The starting design is a 113-residue nanobody modelled against a DNA-directed RNA polymerase subunit from Bilateria. All structures and binding outcomes here are computed, not measured.

Target sequence: MRQALVEPTVYGFVIAVTTIDNIGAGVIQPGRGFVLYPVKYKAIVFRPFKGEVVDAVVTQVNKVGLFTEIGPMSCFISRHSIPSEMEFDPNSNPPCYKTMDEDIVIQQDDEIRLKIVGTRVDKNDIFAIGSLMDDYLGLVS

Starting nanobody: QVQLVESGGGLVQPGRSLRLSCAASGYSRMIIMQAWYRQAPGKQRELVASIIIEDEIDYADSVKGRFTISRDNGKNTVYLQMNSLKPEDTAVYYCNVYPYDYWGQGTQVTVSS

Backbone model:
């Protein structure tokens, strides 16, 4: 049984293949023991847009910012895109960003709401750049 | 499989220089951060220098002005040039890249008179 999932494309991450429109003629690879098939298909994709507000899970916290995952896509939030009232505390375990009164603490495994301010695309991969600089962004309660 | 191999460490006198190298292979995802960390005995691992995304560079305050992170074309090798070494720079140095969770053996740097 073969799964028809495809790696990230310029259209985003493939979440599900909904139809297979065409399976082309096989090309036997002499001496290799396998056959190549061109395939045309339709899929549901995840493609983030600049300005979109999404929820993400924090995976790493350090002095340069917050590293997060939005489903299959990584998203980086620079320290400069974290409100200045939140200070990095390297001595906590795990490290965190927190307000002075410690009312809000963001650390690894927390869920946060971020705004996508940019994306970077290479061949078969994409990641996002995020911000917490609006009042409605940050730790999800 | 991603692999990261650190090299270039050694025993040096204070005030001398060393250049660390990190050879990388097996990347399949885009790299968000390429970084050098260090860990001295009994201390937590510390971020020393990083290159984030294209060319945003950051240093720990204790090494600013003395250490320089760089990389070659193709981004398969990352370097840490360490000048004016001090005894407090003694540690095992590791390279690491986000989003991968891989830590090699590191390379020992010992600065003693």
């Amino acid at each position: 049984m073969r799964q028809a999932l495809v790696e990230p494309t310029v259209y985003g991450f493939v979440i599900a293949v909904t139809t297979i429109d065409n399976i082309g003629a096989g090309v036997i690879q002499p001496g290799r023991g396998f056959v190549l098939y061109p395939v045309k298909y339709k899929a549901i994709v995840f493609r983030p847009f600049k300005g979109e507000v999404v929820d993400a899970v924090v995976t790493q916290v350090n002095k340069v910012g917050l590293f997060t995952e939005i489903g299959p896509m990584s998203c980086f939030i620079s320290r400069h895109s974290i409100p200045s009232e939140m200070e990095f505390d390297p001595n906590s375990n795990p490290p965190c960003y927190k307000t002075m009164d410690e009312d809000i603490v963001i650390q690894q495994d927390d869920e946060i709401r971020l705004k996508i301010v940019g994306t970077r695309v290479d061949k078969n991969d994409i990641f996002a750049i995020g911000s917490l600089m609006d009042d409605y962004l940050g730790l999800v309660s | 499989q991603v692999q990261l191999v650190e090299s270039g460490g050694g025993l040096v006198q204070p005030g001398r220089s060393l250049r660390l190298s990190c050879a990388a292979s097996g990347y399949s995802r885009m790299i968000i951060m390429q970084a050098w960390y260090r860990q001295a005995p009994g201390k937590q691992r510390e971020l020393v220098a990083s290159i984030i995304i294209e060319d945003e560079i950051d240093y720990a305050d204790s090494v600013k002005g003395r250490f320089t992170i760089s990389r070659d074309n193709g981004k398969n090798t990352v370097y840490l040039q360490m000048n004016s070494l001090k005894p407090e720079d003694t540690a095992v140095y590791y390279c690491n890249v986000y989003p991968y969770d891989y830590w090699g053996q590191g390379t020992q740097v010992t600065v003693s008179s």

Numbering runs sequentially along each chain, not by an antibody scheme, and residues belong to the nanobody unless marked as the target's. The three binding loops, CDR1 to CDR3, lie across target strands and neighbouring loops. In CDR1, Ile32 and Met33 cover a patch formed by target Phe67, Phe76 and Phe127, flanked by Arg29 and Met30. CDR2 reaches the same patch and the target loop carrying Lys63 and Val64, while CDR3 places Tyr98 by target Gln60 and Glu69. Each step makes substitutions in the incumbent, the best design so far.

## Step 1

Met33 rests on target Phe67, while Asp58 in CDR2 forms a salt bridge with target Lys63 and touches Val64. Is Met33Leu/Asp58Trp predicted to improve on the incumbent?

Prediction: No, a large step backward. Both new side chains keep the same neighbours, but the salt bridge disappears, and Ile32 loses target Phe67. Lost charge pairing or the fit of branched leucine could be responsible.

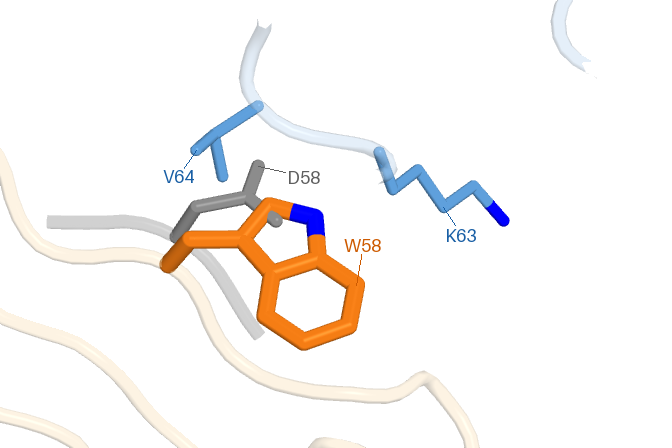
Asp58Trp beside target Lys63 and Val64, with the old side chain gray, the new one orange and the target's residues blue. Dashes in these pictures mark polar contacts in a single prediction; the discussion ignores those that don't recur across predictions.

## Step 2

Met30 lies along target Arg120, Val121, Asp122, Asp125 and Phe127; its CDR1 neighbour Gln34 has no steady contact. Would Met30Ile/Gln34Met make binding worse or better?

Prediction: Worse. Ile30 loses target Arg120 and Val121, Met34 makes no lasting contact, and Ile32 leaves target Phe67. Branching near the backbone may unsettle CDR1, though Met34 could also contribute.

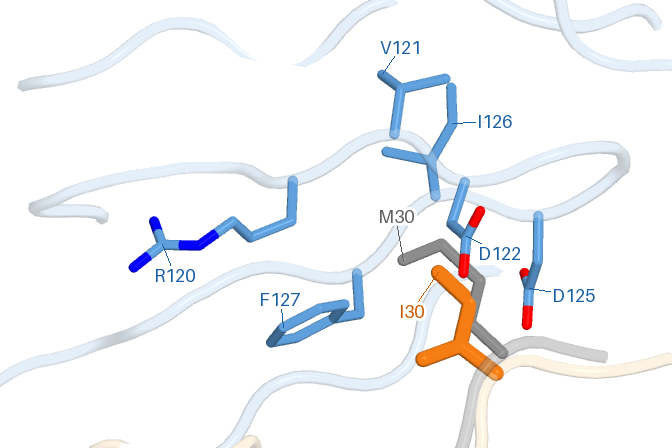
Met30Ile beside target Arg120, Val121, Asp122, Asp125 and Phe127.

## Step 3

Tyr100 in CDR3 has no consistent target partner. What is the binding outcome of Tyr100Lys?

Prediction: A reduction. Lys100 finds no partner either. Arg29 loses its hydrogen bond to target Ser74, while Glu54 gains a salt bridge with target Arg120. These mixed, indirect changes do not clearly explain the decline.

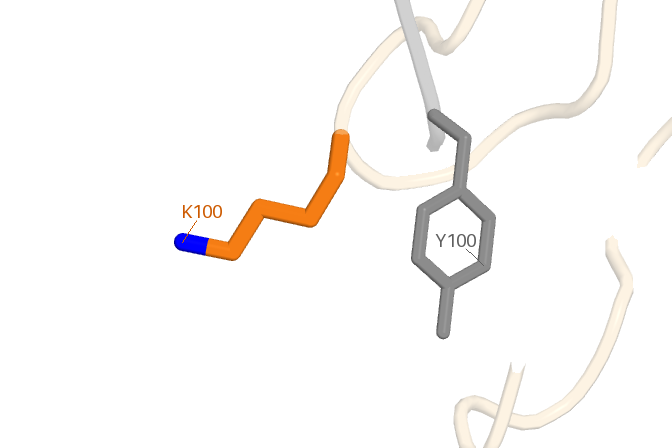
Tyr100Lys, with no target residue near enough to draw.

## Step 4

Glu54 in CDR2 only grazes target Arg120, and Tyr100 remains unpartnered. Suppose Glu54Asp/Tyr100Lys were introduced: what would happen to binding?

Prediction: It would likely improve, and this becomes the incumbent. Asp54 forms a salt bridge with target Arg120, and framework Tyr37 gains a hydrogen bond to target Asn62. Since Lys100 alone fares worse, Asp54 appears to make the difference. Glu54 also forms that bridge in step 3, so the shorter side chain's geometry may matter more than the pairing itself.

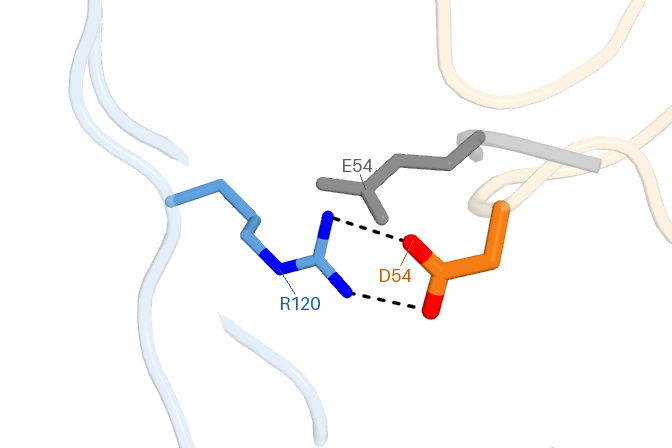
Glu54Asp beside target Arg120.

## Step 5

Ile32 touches target Phe67, Phe76 and Phe127, and Met33 shares Phe67. Is Ile32Glu/Met33Phe predicted to improve on the incumbent?

Prediction: No, a large step backward. The nanobody has no reliable modelled position, so new contacts cannot be read. Burying a charge among aromatic rings is probably costly, and rigid Phe33 may add crowding.

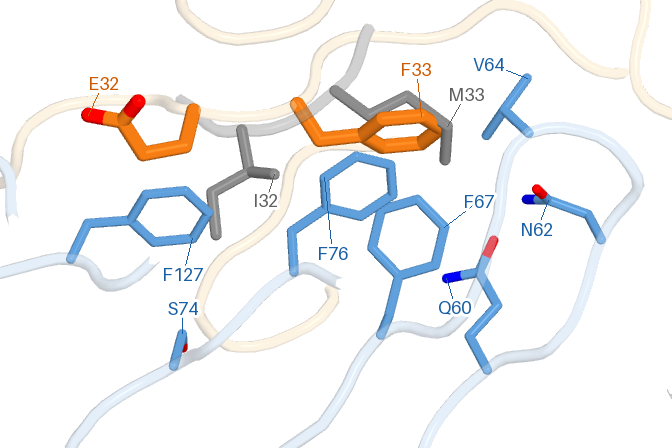
Ile32Glu/Met33Phe with target residues including Phe67, Phe76 and Phe127.

## Step 6

Pro99 in CDR3 just brushes target Ser74. Would Pro99Gln make binding worse or better?

Prediction: Much worse, and the docking becomes uncertain. So slight a contact hardly explains this. Proline restricts the backbone and may hold CDR3 in a shape that suits the target.

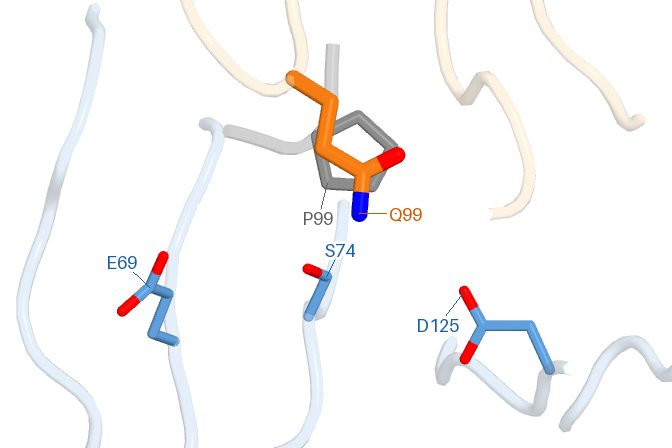
Pro99Gln with target Glu69, Ser74 and Asp125.

## Step 7

In CDR2, Ile53 lies against target Phe76, Phe127 and Ile129, and Asp54 pairs with target Arg120. What is the binding outcome of Ile53Asn/Asp54Asn?

Prediction: A reduction. Asn53 touches target Arg120 and Phe127 but gives up Phe76 and Ile129, while neutral Asn54 loses the salt bridge. Reduced hydrophobic cover, the missing charge or both could account for it.

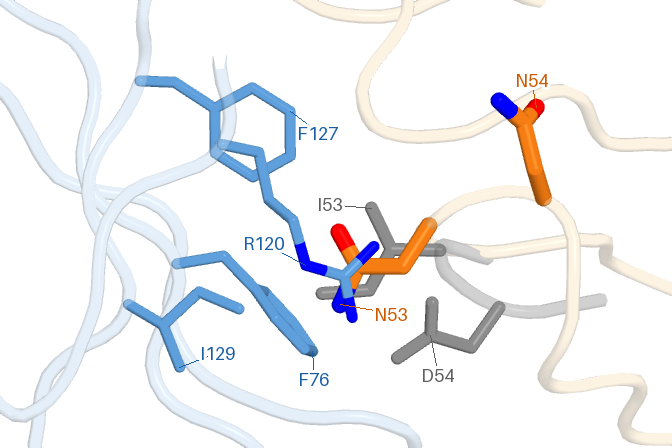
Ile53Asn/Asp54Asn with target Phe76, Arg120, Phe127 and Ile129.

## Step 8

Met30 follows the target from Arg120 to Phe127, and Ile32 sits among the target phenylalanines. Suppose Met30Ile/Ile32Trp were introduced: what would happen to binding?

Prediction: It would probably weaken greatly. No dependable binding arrangement emerges. Tryptophan may be too bulky for the space isoleucine fills, although its effect cannot be separated from that of Ile30.

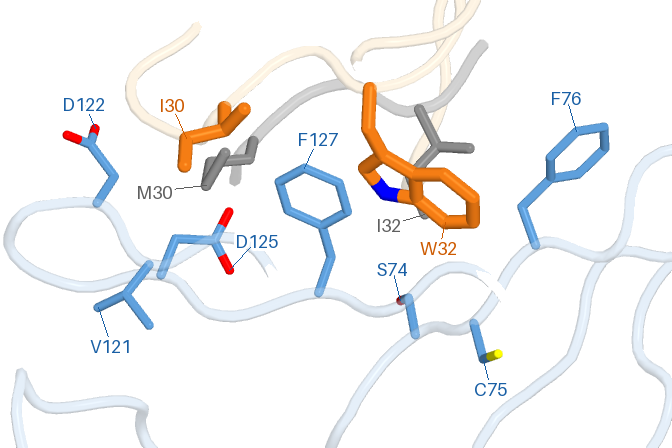
Met30Ile/Ile32Trp with target residues including Phe76, Asp122, Asp125 and Phe127.

## Step 9

In the incumbent, Arg29 forms a salt bridge with target Asp125. Tyr98 hydrogen-bonds to target Thr59 and Glu69 and leans on Phe67. Is Arg29Met/Tyr98Ser predicted to be an improvement?

Prediction: No, a large step backward. The nanobody shifts, and Met29 merely skims target Asp122. Ser98 keeps target Phe67 and hydrogen-bonds to Gln60 instead. Losing the charge pair and shrinking residue 98 may each loosen the fit.

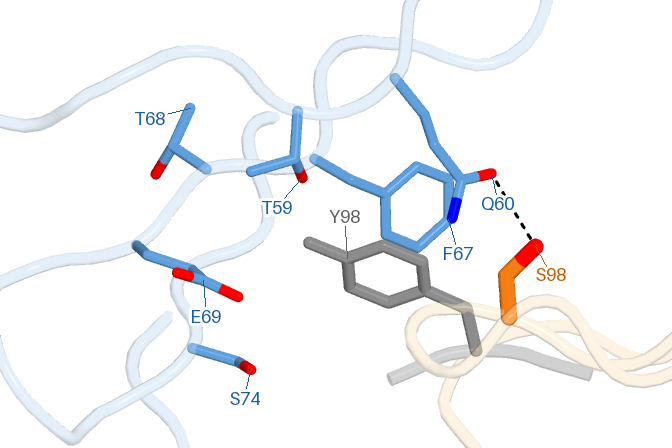
Tyr98Ser with target residues including Thr59, Gln60, Phe67 and Glu69.

## Step 10

Tyr98 still meets target Thr59, Phe67 and Glu69, while Lys100 has no steady partner. Would Tyr98Pro/Lys100Arg make binding worse or better?

Prediction: Much worse. Pro98 retains only target Phe67, and Arg100 gains nothing. The nanobody moves, and Tyr37 loses its hydrogen bonds to target Gln60 and Asn62. A proline next to Pro99 may distort CDR3, though neither substitution is tested alone.

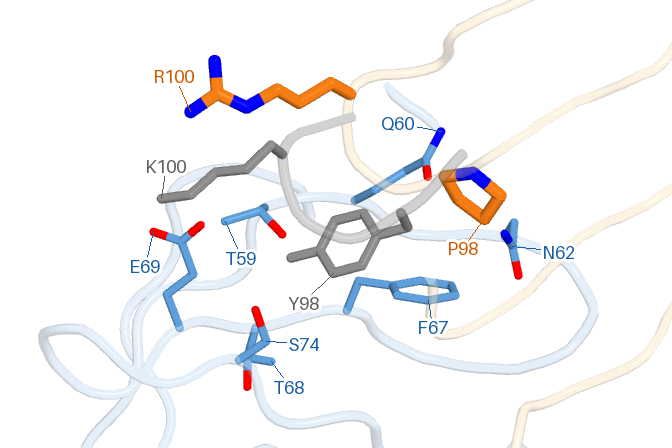
Tyr98Pro/Lys100Arg with target residues including Thr59, Gln60, Phe67 and Glu69.

## Step 11

Met30 touches target Arg120, Val121, Asp122, Asp125 and Phe127, with a backbone hydrogen bond to Asp125. Tyr98 contacts target Thr59, Phe67 and Glu69. What is the binding outcome of Met30Ala/Tyr98Gln?

Prediction: An improvement, and both substitutions carry forward. Ala30 keeps the backbone bond and still touches target Asp122, Asp125 and Phe127. Gln98 rests against target Gln60 and Phe67. Lys100 now pairs with target Glu69, and Glu56 hydrogen-bonds to target His80. Smaller side chains may let the loops settle better, but neither can be credited alone.

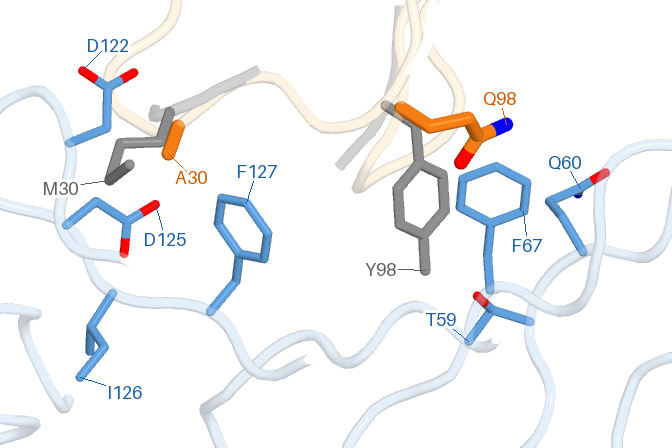
Met30Ala/Tyr98Gln with target residues including Gln60, Phe67, Asp122, Asp125 and Phe127.

## Step 12

Met33 lies against the ring of target Phe67. Suppose Met33Ser were introduced: what would happen to binding?

Prediction: It would probably weaken greatly. Ser33 still touches target Phe67, while Gln98 loses target Gln60. A short, polar side chain presumably covers the ring far less well than long, flexible methionine.

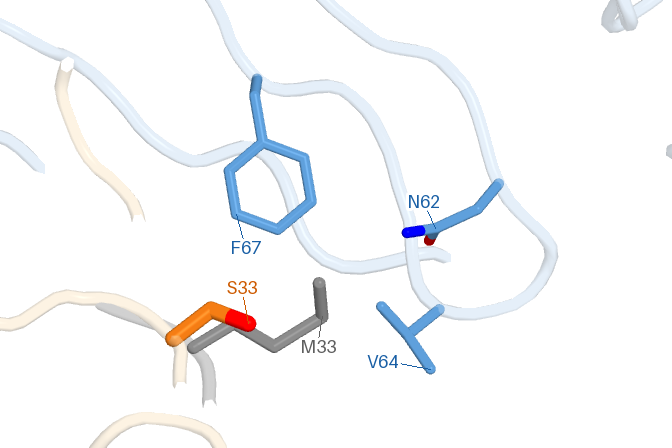
Met33Ser with target Asn62, Val64 and Phe67.

## Step 13

Ile31 in CDR1 makes only glancing contact with target Phe127. Is Ile31His predicted to improve on the incumbent?

Prediction: No, a step backward. His31 grazes target Asp122 instead, and target Gln60 trades contact with Gln98 for hydrogen bonds to Tyr37 and Asn96. The contacts offer no clear cause; isoleucine may support the loop's shape.

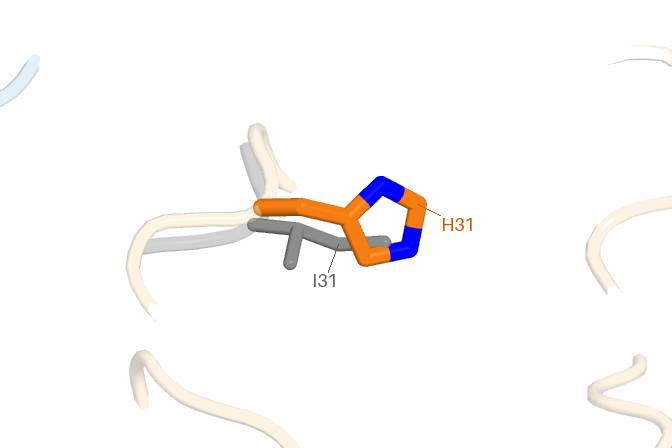
Ile31His, with no target residue near enough to draw.

## Step 14

Asp101 in CDR3 lightly touches target Gln60. Would Asp101Tyr make binding worse or better?

Prediction: Worse. Tyr101 finds no stable contact, Glu56 loses its hydrogen bond to target His80, and Ile52 leaves target Val64. A small polar side chain may suit this edge better than a large ring.

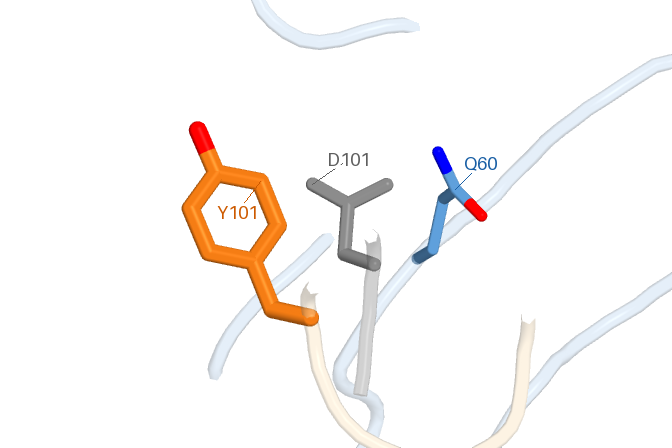
Asp101Tyr beside target Gln60.

## Step 15

Ile31 skims target Phe127, while Asp58 touches target Val64 and forms a salt bridge with Lys63. What is the binding outcome of Ile31Thr/Asp58Met?

Prediction: A reduction. Thr31 stays peripheral, and Met58 keeps both neighbours without the charge pairing, although Asp61 now pairs with target Lys63. Together with step 1, this hints that position 58 prefers an acid, but both variants carry another substitution.

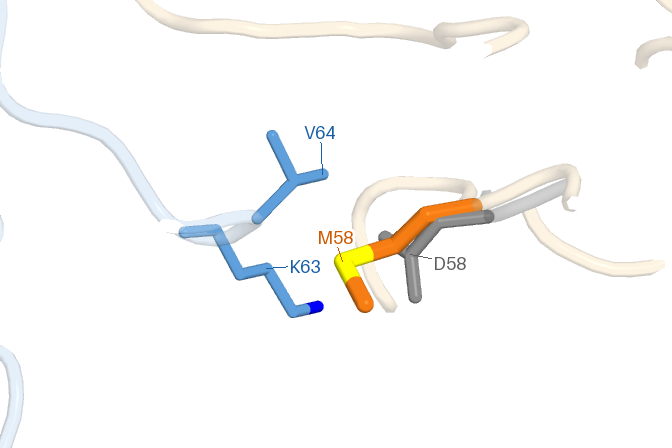
Asp58Met beside target Lys63 and Val64.

## Step 16

Ile53 contacts the hydrophobic cluster of target Phe76, Phe127 and Ile129. Suppose Ile53Tyr were introduced: what would happen to binding?

Prediction: It would likely improve, and this becomes the incumbent. Tyr53 keeps those partners and also reaches target Arg120. Its broad ring probably covers the cluster more fully, outweighing the loss of Asp54's salt bridge with that arginine.

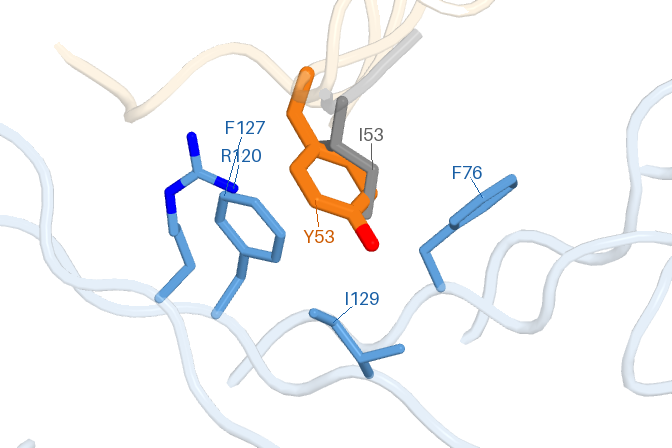
Ile53Tyr with target Phe76, Arg120, Phe127 and Ile129.

## Step 17

Ala30 sits against target Asp122, Asp125 and Phe127, and Tyr53 spans target Phe76, Arg120, Phe127 and Ile129. Is Ala30Ile/Tyr53Ile predicted to improve on the incumbent?

Prediction: No, a large step backward. Ile30 adds target Val121, but Ile53 retains only target Phe127. Because Ile53 reaches further alongside Ala30, the bulkier Ile30 may disturb its seating, compounding the loss of tyrosine.

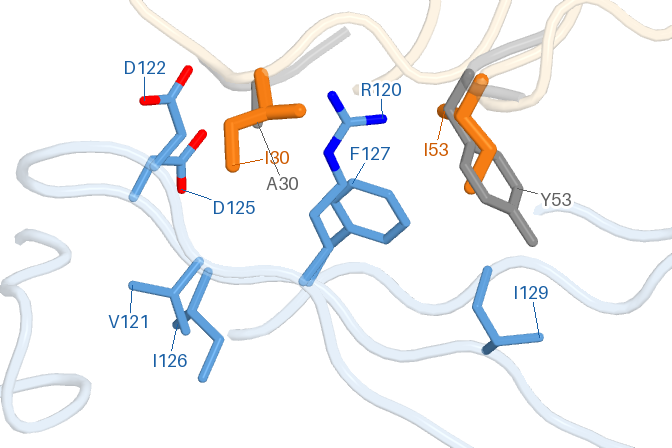
Ala30Ile/Tyr53Ile with target residues including Phe76, Arg120, Val121, Phe127 and Ile129.

## Step 18

Gln98 rests against target Gln60 and Phe67. Would Gln98Leu make binding worse or better?

Prediction: Neither better nor worse, so the incumbent stays. Leu98 keeps both partners. Met33 gains target Asn62 and Val64, while Lys100 loses its salt bridge with target Glu69. Size may matter more than polarity at position 98.

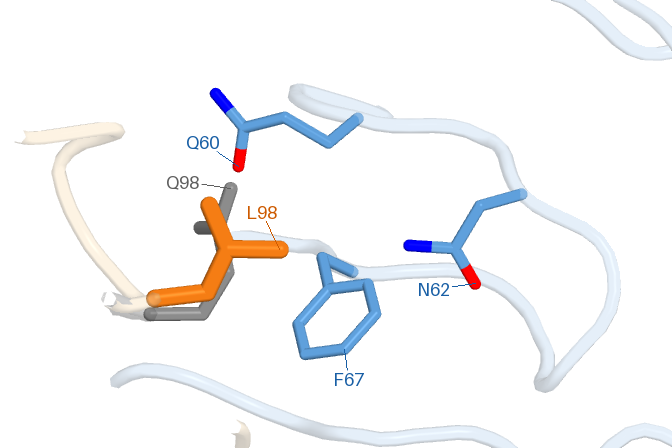
Gln98Leu with target Gln60, Asn62 and Phe67.

## What the target wants

The best design comes from step 16 and carries Met30Ala/Ile53Tyr/Glu54Asp/Tyr98Gln/Tyr100Lys. It has a confidently modelled interface and is predicted to bind far better than the start.

Final nanobody: QVQLVESGGGLVQPGRSLRLSCAASGYSRAIIMQAWYRQAPGKQRELVASIIYDDEIDYADSVKGRFTISRDNGKNTVYLQMNSLKPEDTAVYYCNVQPKDYWGQGTQVTVSS

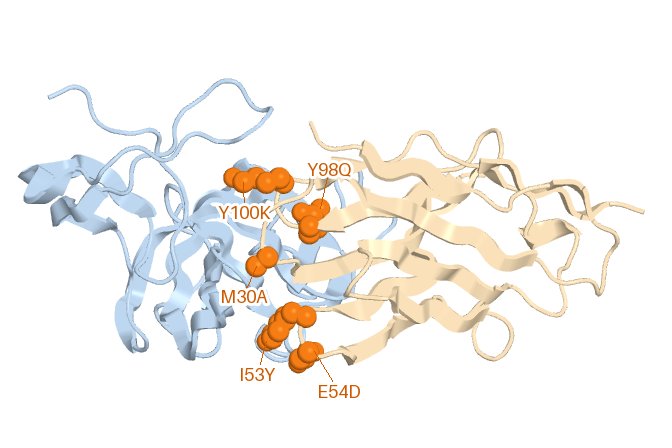
The final complex, with the target pale blue, the nanobody pale orange and side chains that differ from the start as orange spheres.

The predictions favor well-fitted hydrophobic cover over target Phe67, Phe76, Phe127 and Ile129: isoleucine at 32, methionine at 33 and tyrosine at 53. Beside this core, they favor small Ala30, with its backbone bonded to target Asp125, and a medium-sized glutamine or leucine at 98.

Around the rim, the favored design pairs Arg29 with target Asp125, Asp58 with target Lys63 and Lys100 with target Glu69, though none of these bridges is shown to be essential. Lys100 is accepted only together with Asp54. Ile31, Pro99 and Asp101 appear worth keeping, as replacing them lowers predicted binding despite their light contacts when tested.

The predictions most clearly disfavor serine at 33 and glutamine at 99. On the weaker evidence of paired substitutions, they also argue against charge or great bulk at 32, isoleucine at 30, serine or proline at 98, and removing the charge at 29 or 58.